Side-chain substitutions in a nanobody designed against adenosylcobinamide kinase

Adenosylcobinamide kinase is an enzyme of vitamin B12 biosynthesis, and the form studied here comes from Actinomycetes. The site is a patch of helices and neighbouring loops that mixes hydrophobic and charged side chains. The nanobody approaches it with its three variable loops, CDR1 to CDR3, and part of its framework. All structures and binding effects described here are computed predictions, not measurements.

Target sequence: MRTLVLGGIRSGKSRWAEETIADSLTPEQPVRYLASGPATDSDSAASQDWDQRVARHRDRRPGHWSTVETDDITTQLRQVPDTPTLVDDLGTWLTSAMDSHRAWEGGSPPAALQDTIDDMLAAVGEFGSTLVLVSPEVGLTVVPATASGRRFADELGTLNQRMAALCDRVVLVVAGQAVPIKPSRA

Starting binder: QVQLVESGGGLVQAGGSLRLSCAASGRTSSINYMGWFRQAPGKEREFVAAINRKGDSTYYADSVKGRFTISRDNAKNTVYLQMNSLKPEDTAVYYCAAAREFYGLGNEEYFDYWGQGTQVTVSS

The two are predicted to dock like this:
Amino acid sequence: MRTLVLGGIRSGKSRWAEETIADSLTPEQPVRYLASGPATDSDSAASQDWDQRVARHRDRRPGHWSTVETDDITTQLRQVPDTPTLVDDLGTWLTSAMDSHRAWEGGSPPAALQDTIDDMLAAVGEFGSTLVLVSPEVGLTVVPATASGRRFADELGTLNQRMAALCDRVVLVVAGQAVPIKPSRA
Amino acid sequence: QVQLVESGGGLVQAGGSLRLSCAASGRTSSINYMGWFRQAPGKEREFVAAINRKGDSTYYADSVKGRFTISRDNAKNTVYLQMNSLKPEDTAVYYCAAAREFYGLGNEEYFDYWGQGTQVTVSS
């Protein structure tokens, strides 16, 4: 029911996740694709490239899928709890959450960031349909050279562990191939 | 394709300041992060600083934090590195770099596009 798809940069994790959710459904079933990232402004160059990236993914996906561009996964999961959903990805979601809470610097991360993370995890647990979540795996790379990067790696690593506990299946995608980390039960 | 062109390198005395610029051109809409790496002779290339597309999140290597400031001008697709309190160990070729996804990690593998580099020499 819930699947966490982990992978590194250019691992094929997004493609594998799209294929997996499609294969788990009948051809007619709709999928909501949640593209986590900054809110788009169609008049800016950065927004136009984001739109192009989203459109390129959209062209690959079946036409009866919908794409929702959002930095608020929590609200989206709660508003439409019964439609199969693909979240791509938790890394970009966490980046936006840390930006909103100004959590990159300072001592301990703000408690409000943890509240936002807790609430998103609660919404995942409440979700009533097939859910596939894509997330970067960053613990198998060189230790980040920045304090901000070390904080992100810590926060994402913790988030991935907590999300894995909520998921029935966890896989790691390497070179387009999925390695079972937490196999689903028959 | 994205082209990155650095400028502003040169020779400066220890304790001095220098400002590097990196102008991006081409299909820049794919870039969510821009930043700087440096490579001293005989050393591996290392992360210096980066800034996100909106300019509201900045990332610094520990060795330069408090001395270097990264900023950007989105109208010009240009990123700046203000380098203050320069030390001889800051001597390196400075490379502008750009990435689609960065996550604040500072690893060069996340950066898809690179400039040709500009030499910064800090004399004692």
């Amino acid at each position: 029911m819930r699947t966490l798809v982990l992978g590194g940069i250019r691992s094929g994790k997004s493609r594998w996740a799209e294929e997996t959710i499609a294969d788990s459904l009948t051809p007619e079933q709709p999928v909501r694709y949640l593209a986590s990232g900054p809110a788009t402004d169609s008049d800016s160059a950065a927004s136009q490239d984001w739109d192009q990236r989203v459109a390129r993914h959209r062209d690959r996906r079946p036409g009866h899928w919908s794409t929702v561009e959002t930095d608020d996964i929590t609200t989206q999961l709660r508003q439409v709890p019964d439609t199969p959903t693909l979240v791509d990805d938790l890394g970009t979601w966490l980046t936006s959450a840390m930006d909103s809470h100004r959590a990159w610097e300072g001592g301990s991360p703000p408690a409000a960031l943890q509240d936002t993370i807790d609430d998103m995890l609660a919404a995942v647990g409440e979700f009533g349909s097939t859910l596939v979540l894509v997330s970067p795996e960053v613990g198998l790379t060189v230790v980040p050279a920045t304090a901000s990067g070390r904080r992100f790696a810590d926060e994402l690593g913790t988030l991935n562990q907590r999300m894995a506990a909520l998921c029935d299946r966890v896989v790691l995608v390497v070179a387009g191939q999925a390695v079972p980390i937490k196999p689903s039960r028959a | 394709q994205v082209q990155l062109v650095e400028s502003g390198g040169g020779l400066v005395q220890a304790g001095g300041s220098l400002r590097l610029s990196c102008a991006a051109s081409g299909r820049t809409s794919s870039i969510n992060y821009m930043g700087w790496f440096r490579q001293a002779p005989g050393k591996e290339r290392e992360f210096v600083a980066a800034i996100n597309r909106k300019g509201d999140s900045t990332y610094y290597a520990d060795s330069v934090k408090g001395r270097f400031t990264i900023s950007r001008d989105n109208a010009k697709n240009t990123v700046y590195l203000q380098m203050n309190s320069l030390k001889p160990e800051d001597t390196a070729v400075y490379y502008c770099a750009a990435a689609r996804e960065f996550y604040g990690l500072g690893n060069e593998e996340y950066f898809d596009y690179w400039g040709q580099g500009t030499q910064v020499t800090v004399s004692s």

Residues are numbered sequentially along each chain, without an antibody numbering scheme. Every substitution is in the binder, and each variant is compared with the incumbent, the best design up to that point.

1. Where serine 29 to glycine (CDR1) and tyrosine 103 to arginine (CDR3) are introduced, predicted affinity slips. In the starting binder, Ser29 rests against target Asp49, while Tyr103 hydrogen-bonds to target Asp89 and lies against Gly91, Pro136 and Phe152. Arginine may suit these nonpolar neighbours poorly, but the variant cannot be placed reliably, and neither change can be singled out.

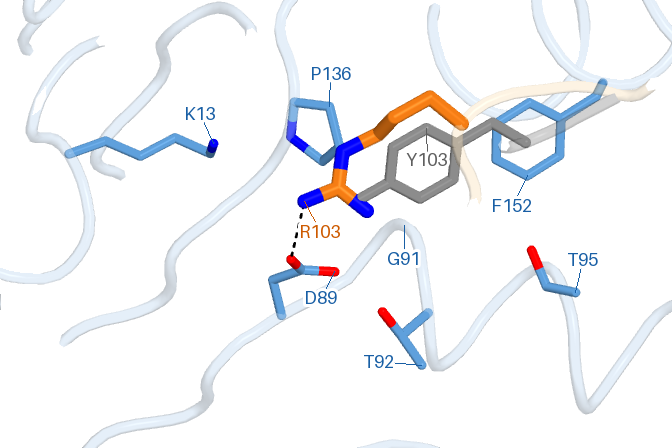
Tyrosine 103 to arginine near target Asp89, Gly91, Pro136 and Phe152, with the old side chain gray, the new one orange and target residues blue. Throughout, dashed lines are the polar contacts of just the one model drawn; the text follows the consensus of the predictions, so the two can differ.

2. With serine 29 to arginine and tyrosine 110 to valine (CDR3) in place, the binder is expected to bind less well. Arginine could in principle pair with target Asp49, while valine shortens a side chain that lies against target Ile9. No dependable binding mode emerges to show either effect.

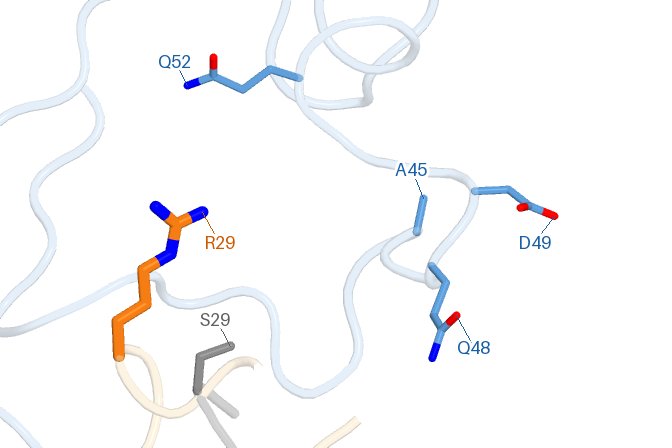
Serine 29 to arginine beside target Gln48, Asp49 and Gln52.

3. After serine 29 to asparagine and tyrosine 110 to asparagine, computed affinity is lower. The same contacts with target Asp49 and Ile9 are at stake, this time with small neutral amides. The placement is again uncertain, and the loss has no structural explanation.

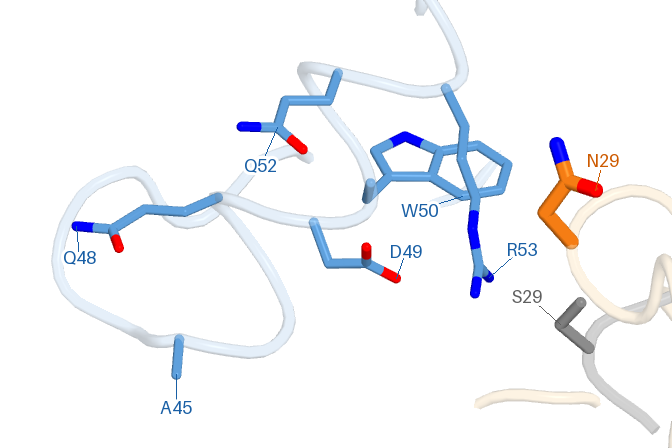
Serine 29 to asparagine near target Asp49, Trp50 and Arg53.

4. The variant carrying tyrosine 103 to glutamate and glutamate 109 to aspartate, both in CDR3, is predicted to bind less tightly than the incumbent. Binder Glu109 only grazes target Ile9 and Arg10, and shortening it preserves its charge. Glutamate at 103 would bring a negative charge close to target Asp89. Repulsion is plausible, though there is no trustworthy model of the complex to confirm it.

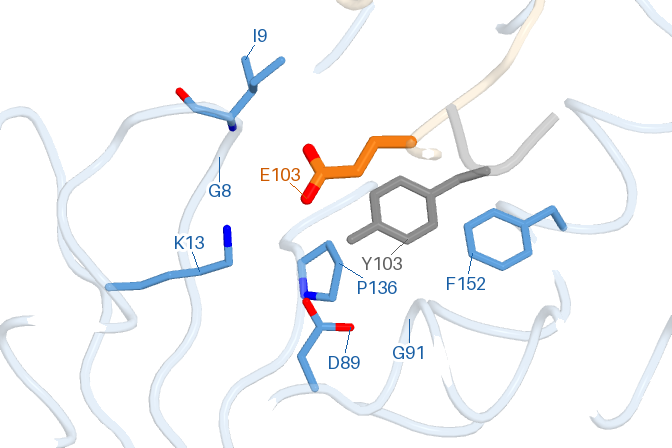
Tyrosine 103 to glutamate near target Lys13, Asp89 and Phe152.

5. Following glutamate 101 to glutamine and glycine 104 to proline, both in CDR3, the modelled complex is more stable. Binder Glu101 sits near the like charge of target Asp89, whereas neutral Gln101 settles against Thr92. Binder Pro104 gives up glycine's backbone hydrogen bond to target Thr146, keeps the one to Gly149, and lays its ring against Trp104, Ser148 and Phe152. As the binder shifts, its Tyr33 gains a hydrogen bond to target Asp99, while its Ser29 leaves Asp49 and its Leu105 leaves Val138. Relief of repulsion and added packing may both contribute. The variant becomes the incumbent.

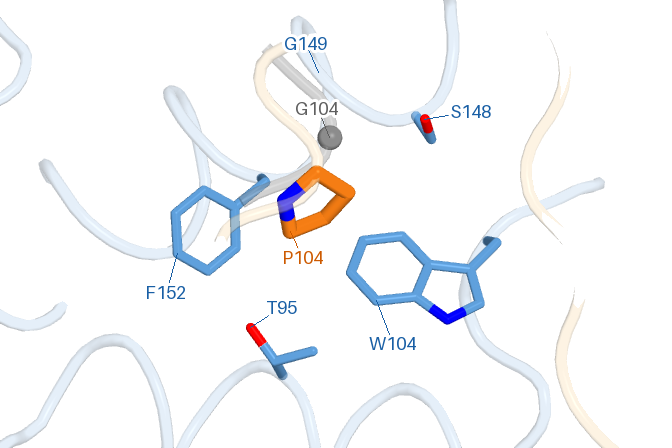
Glycine 104 to proline among target Trp104, Ser148, Gly149 and Phe152.

6. Where proline 104 to threonine and tyrosine 110 to isoleucine are made, predicted affinity falls sharply. Threonine lacks the rigid ring that lies against target Trp104 and Phe152, and isoleucine replaces the aromatic contact with target Ile9. A loosened CDR3 is one possible cause, but the variant finds no convincing placement.

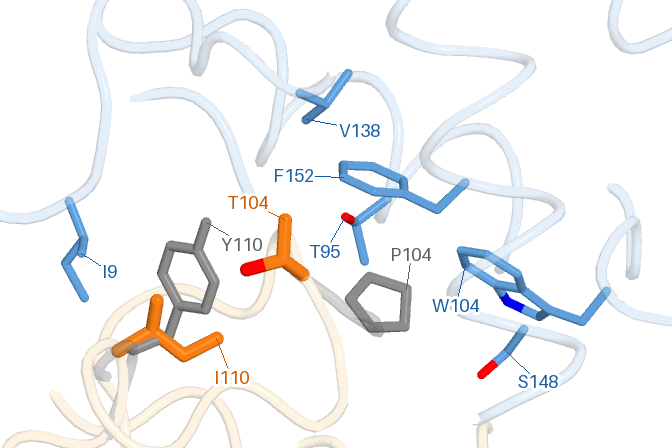
Proline 104 to threonine and tyrosine 110 to isoleucine, laid onto the earlier design's pose near target Ile9, Trp104 and Phe152.

7. With tyrosine 103 to asparagine and tyrosine 110 to glutamine, the binder is expected to bind better. Asn103 retains only target Phe152 among tyrosine's partners, losing even the hydrogen bond to Asp89. Binder Gln110 makes no lasting contact, and Leu105 draws away from target Gly149. These losses do not explain the gain, although a smaller residue at 103 may let the loop sit more comfortably. Both substitutions pass into the new incumbent.

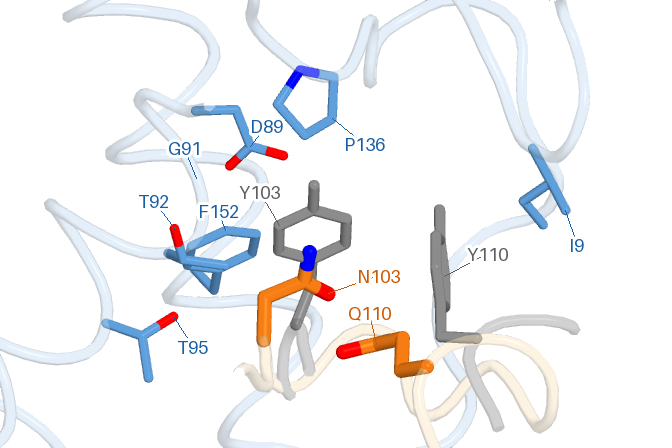
Tyrosine 103 to asparagine and tyrosine 110 to glutamine, with target Ile9, Asp89 and Phe152.

8. After leucine 105 to phenylalanine in CDR3, computed affinity is lower. The ring keeps leucine's contacts with target Pro144 and Phe152 and reaches Val138 and Ala153, while binder Ser29 gains a hydrogen bond to target Ser44. Since this substitution stands alone, the hydrophobic patch appears to prefer leucine, perhaps because a rigid ring is harder to accommodate.

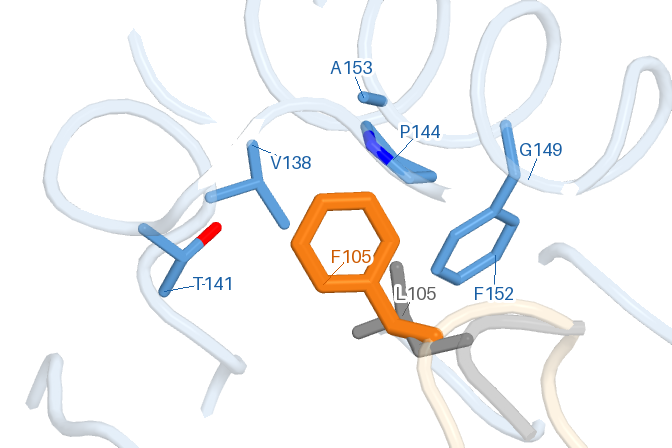
Leucine 105 to phenylalanine among target Val138, Pro144, Phe152 and Ala153.

9. The variant combining leucine 105 to phenylalanine with glutamine 110 to tyrosine is predicted to bind less tightly than the incumbent. Binder Phe105 covers the same patch and also touches target Thr141. Binder Tyr110, replacing a residue with no stable partner, hydrogen-bonds to target Asp89 and meets Thr92. These additions evidently fail to offset the cost of phenylalanine.

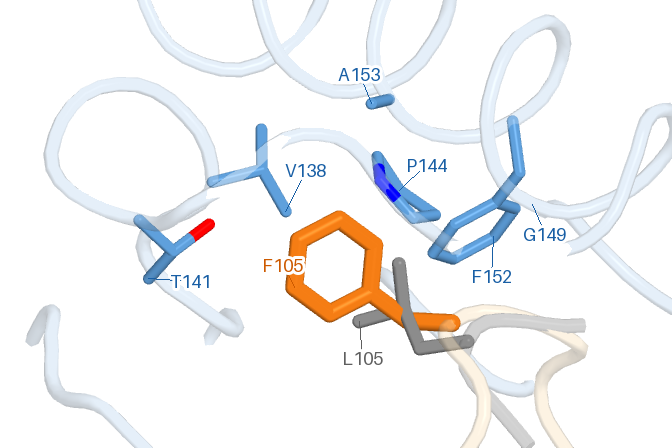
Leucine 105 to phenylalanine beside target Val138, Thr141, Pro144 and Phe152.

10. Following asparagine 52 to arginine (CDR2) and leucine 105 to tyrosine, the modelled complex is much less stable. Binder Asn52 only brushes target Asp99, whereas arginine forms salt bridges with Asp71 and Asp99 and lies against Pro38. Binder Tyr105 fills the same patch as phenylalanine and hydrogen-bonds to target Thr141 and the Val138 backbone. However, binder Tyr33 loses its bond to Asp99, suggesting that arginine competes for that carboxylate. The ring at 105 may add its own penalty.

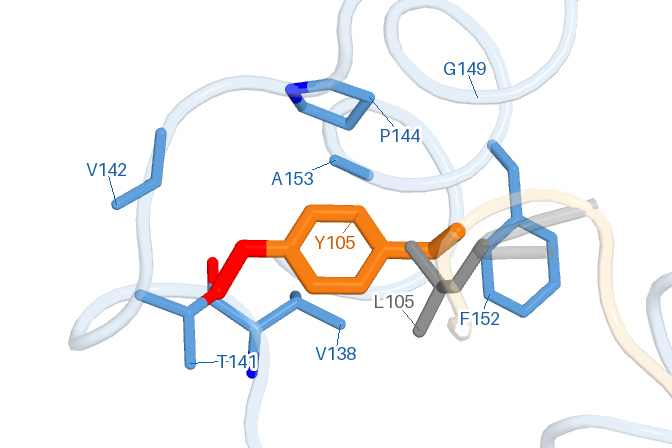
Leucine 105 to tyrosine near target Val138, Thr141, Pro144 and Phe152.

11. Where asparagine 52 to lysine is made alone, predicted affinity drops steeply. The nearby target aspartates might seem to invite a positive charge, yet no reliable complex is obtained. Together with the arginine variant, this suggests that a long basic side chain disturbs the arrangement around target Asp99.

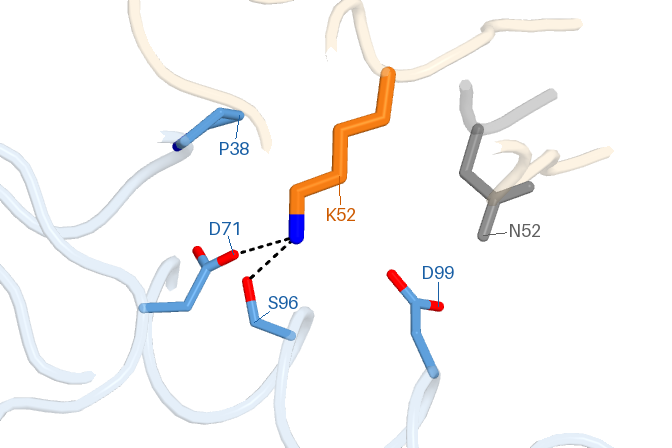
Asparagine 52 to lysine near target Pro38, Asp71 and Asp99.

12. With tyrosine 33 to histidine (CDR1) and proline 104 to glutamine, the binder is expected to bind far less well. The shorter His33 loses the hydrogen bond to target Asp99. Binder Gln104 still meets target Trp104 and Phe152, but not Thr95 or Ser148, and lacks the backbone bond to Thr146 that proline makes in this incumbent. The binder shifts, gaining contacts through CDR2 but losing its Asp62 bond to target Ala145, its Gln101 bond to Ser36 and its Asn107 contact with Ile9. Either substitution could have unseated it.

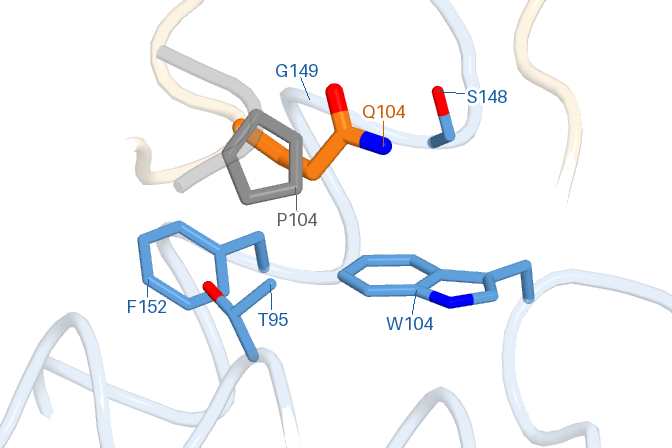
Proline 104 to glutamine beside target Thr95, Trp104, Ser148 and Phe152.

13. After arginine 27 to lysine (CDR1) and aspartate 112 to alanine (CDR3), computed affinity is about the same. Lys27 forms a salt bridge with target Asp49 that arginine does not, and binder Gln101 moves against target Ser36. Position 112 has no persistent partner before or after. A peripheral salt bridge may be worth little in competition with water, and the incumbent is retained.

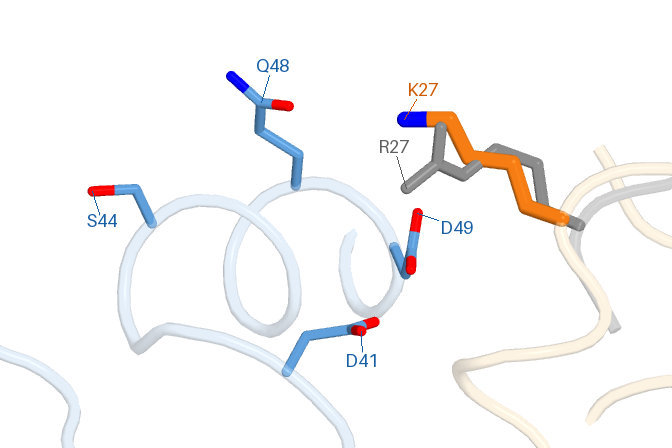
Arginine 27 to lysine near target Asp41, Ser44 and Asp49.

14. The variant with asparagine 103 to tyrosine and aspartate 112 to leucine is predicted to bind less tightly than the incumbent. Binder Leu112 stays clear of the target, while Tyr103 recovers its hydrogen bond to target Asp89 and its broad packing. Elsewhere, the bonds from binder Tyr33, Asp62 and Gln101 to target Asp99, Ala145 and Ser36, respectively, disappear. The large ring may secure its own contacts at the expense of the wider fit, although it is not tested alone.

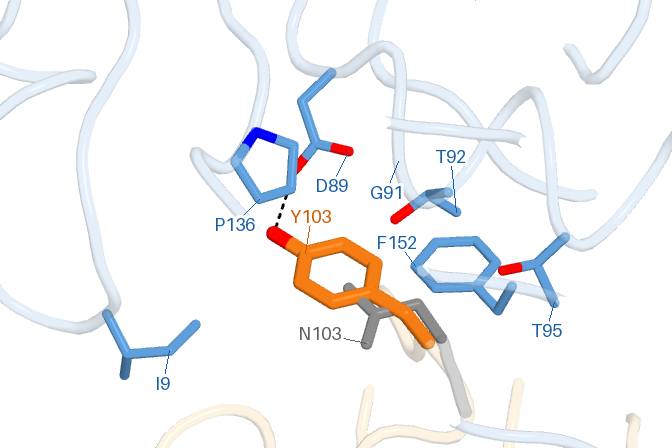
Asparagine 103 to tyrosine among target Asp89, Gly91, Thr92, Pro136 and Phe152.

15. Following tyrosine 33 to phenylalanine and serine 57 to glycine (CDR2), the modelled complex is far less stable. Each substitution removes a hydroxyl that hydrogen-bonds to target Asp99. Binder Phe33 lies against target Thr95 instead, and Gln101 loses its bond to the target's Ser36 backbone. Binder Asn52 takes up a bond to Asp99, apparently without compensating. The hydroxyls seem important, though their individual shares are unknown.

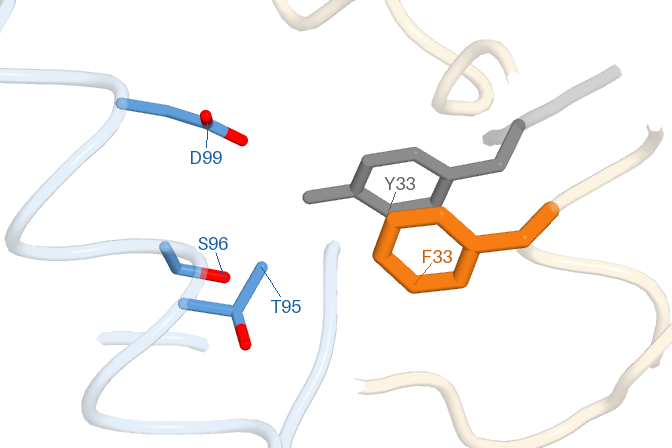
Tyrosine 33 to phenylalanine beside target Thr95, Ser96 and Asp99.

16. Where asparagine 103 to threonine is made, predicted affinity climbs. Threonine keeps the contact with target Phe152 and adds Gly91 and Thr92, while binder Gln101 settles against target Ser36 and Pro104 against Gly149. Its compact, branched side chain probably fills the space beside the helix without the bulk of tyrosine. This variant becomes the incumbent.

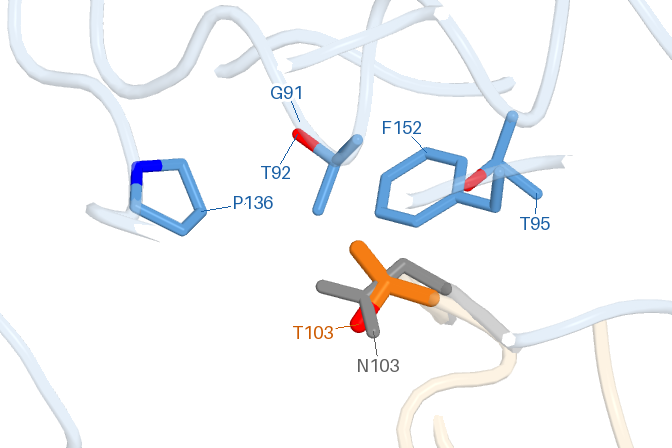
Asparagine 103 to threonine among target Gly91, Thr92 and Phe152.

The last incumbent is the best design overall. It carries glutamate 101 to glutamine, tyrosine 103 to threonine, glycine 104 to proline and tyrosine 110 to glutamine. It is predicted to bind far better than the starting binder, with moderate confidence in the modelled interface.

Final binder: QVQLVESGGGLVQAGGSLRLSCAASGRTSSINYMGWFRQAPGKEREFVAAINRKGDSTYYADSVKGRFTISRDNAKNTVYLQMNSLKPEDTAVYYCAAARQFTPLGNEEQFDYWGQGTQVTVSS

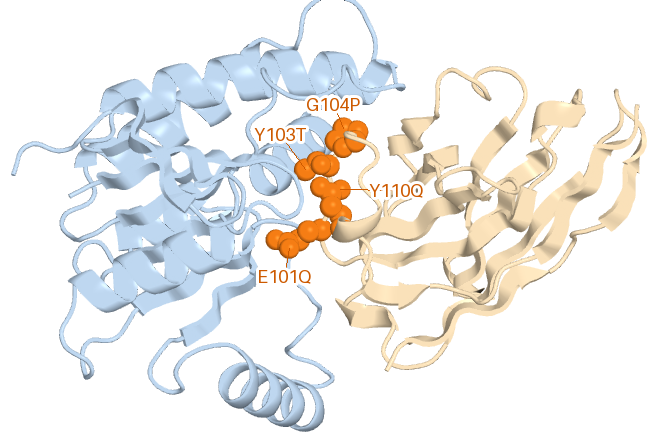
The whole final complex, with the target pale blue, the binder pale orange and the side chains that differ from the start as orange spheres.

The predictions favor a compact, uncharged CDR3 tip against the target helices bearing Thr92 and Phe152. Binder position 103 does best with threonine, and 105 with leucine in preference to an aromatic ring. Neutral glutamine at 101 and proline at 104, the latter against target Trp104 and Phe152, are supported as a pair. The predictions also favor hydroxyls at binder positions 33 and 57, which join Tyr59 in hydrogen-bonding to target Asp99.

Around this core, binder Arg100 bonds to the target backbone at Ala35, Ser36 and Pro38, while binder Asp56, Asp62 and Glu109 pair with target Arg102, Arg150 and Arg10, respectively. None of these is varied alone. The predictions weigh against long basic residues at binder position 52 and, less conclusively, against acidic residues near target Asp89 and bulk at binder position 103. Above all, they favor side chains that preserve the fit of the whole interface over larger ones that merely add local contacts.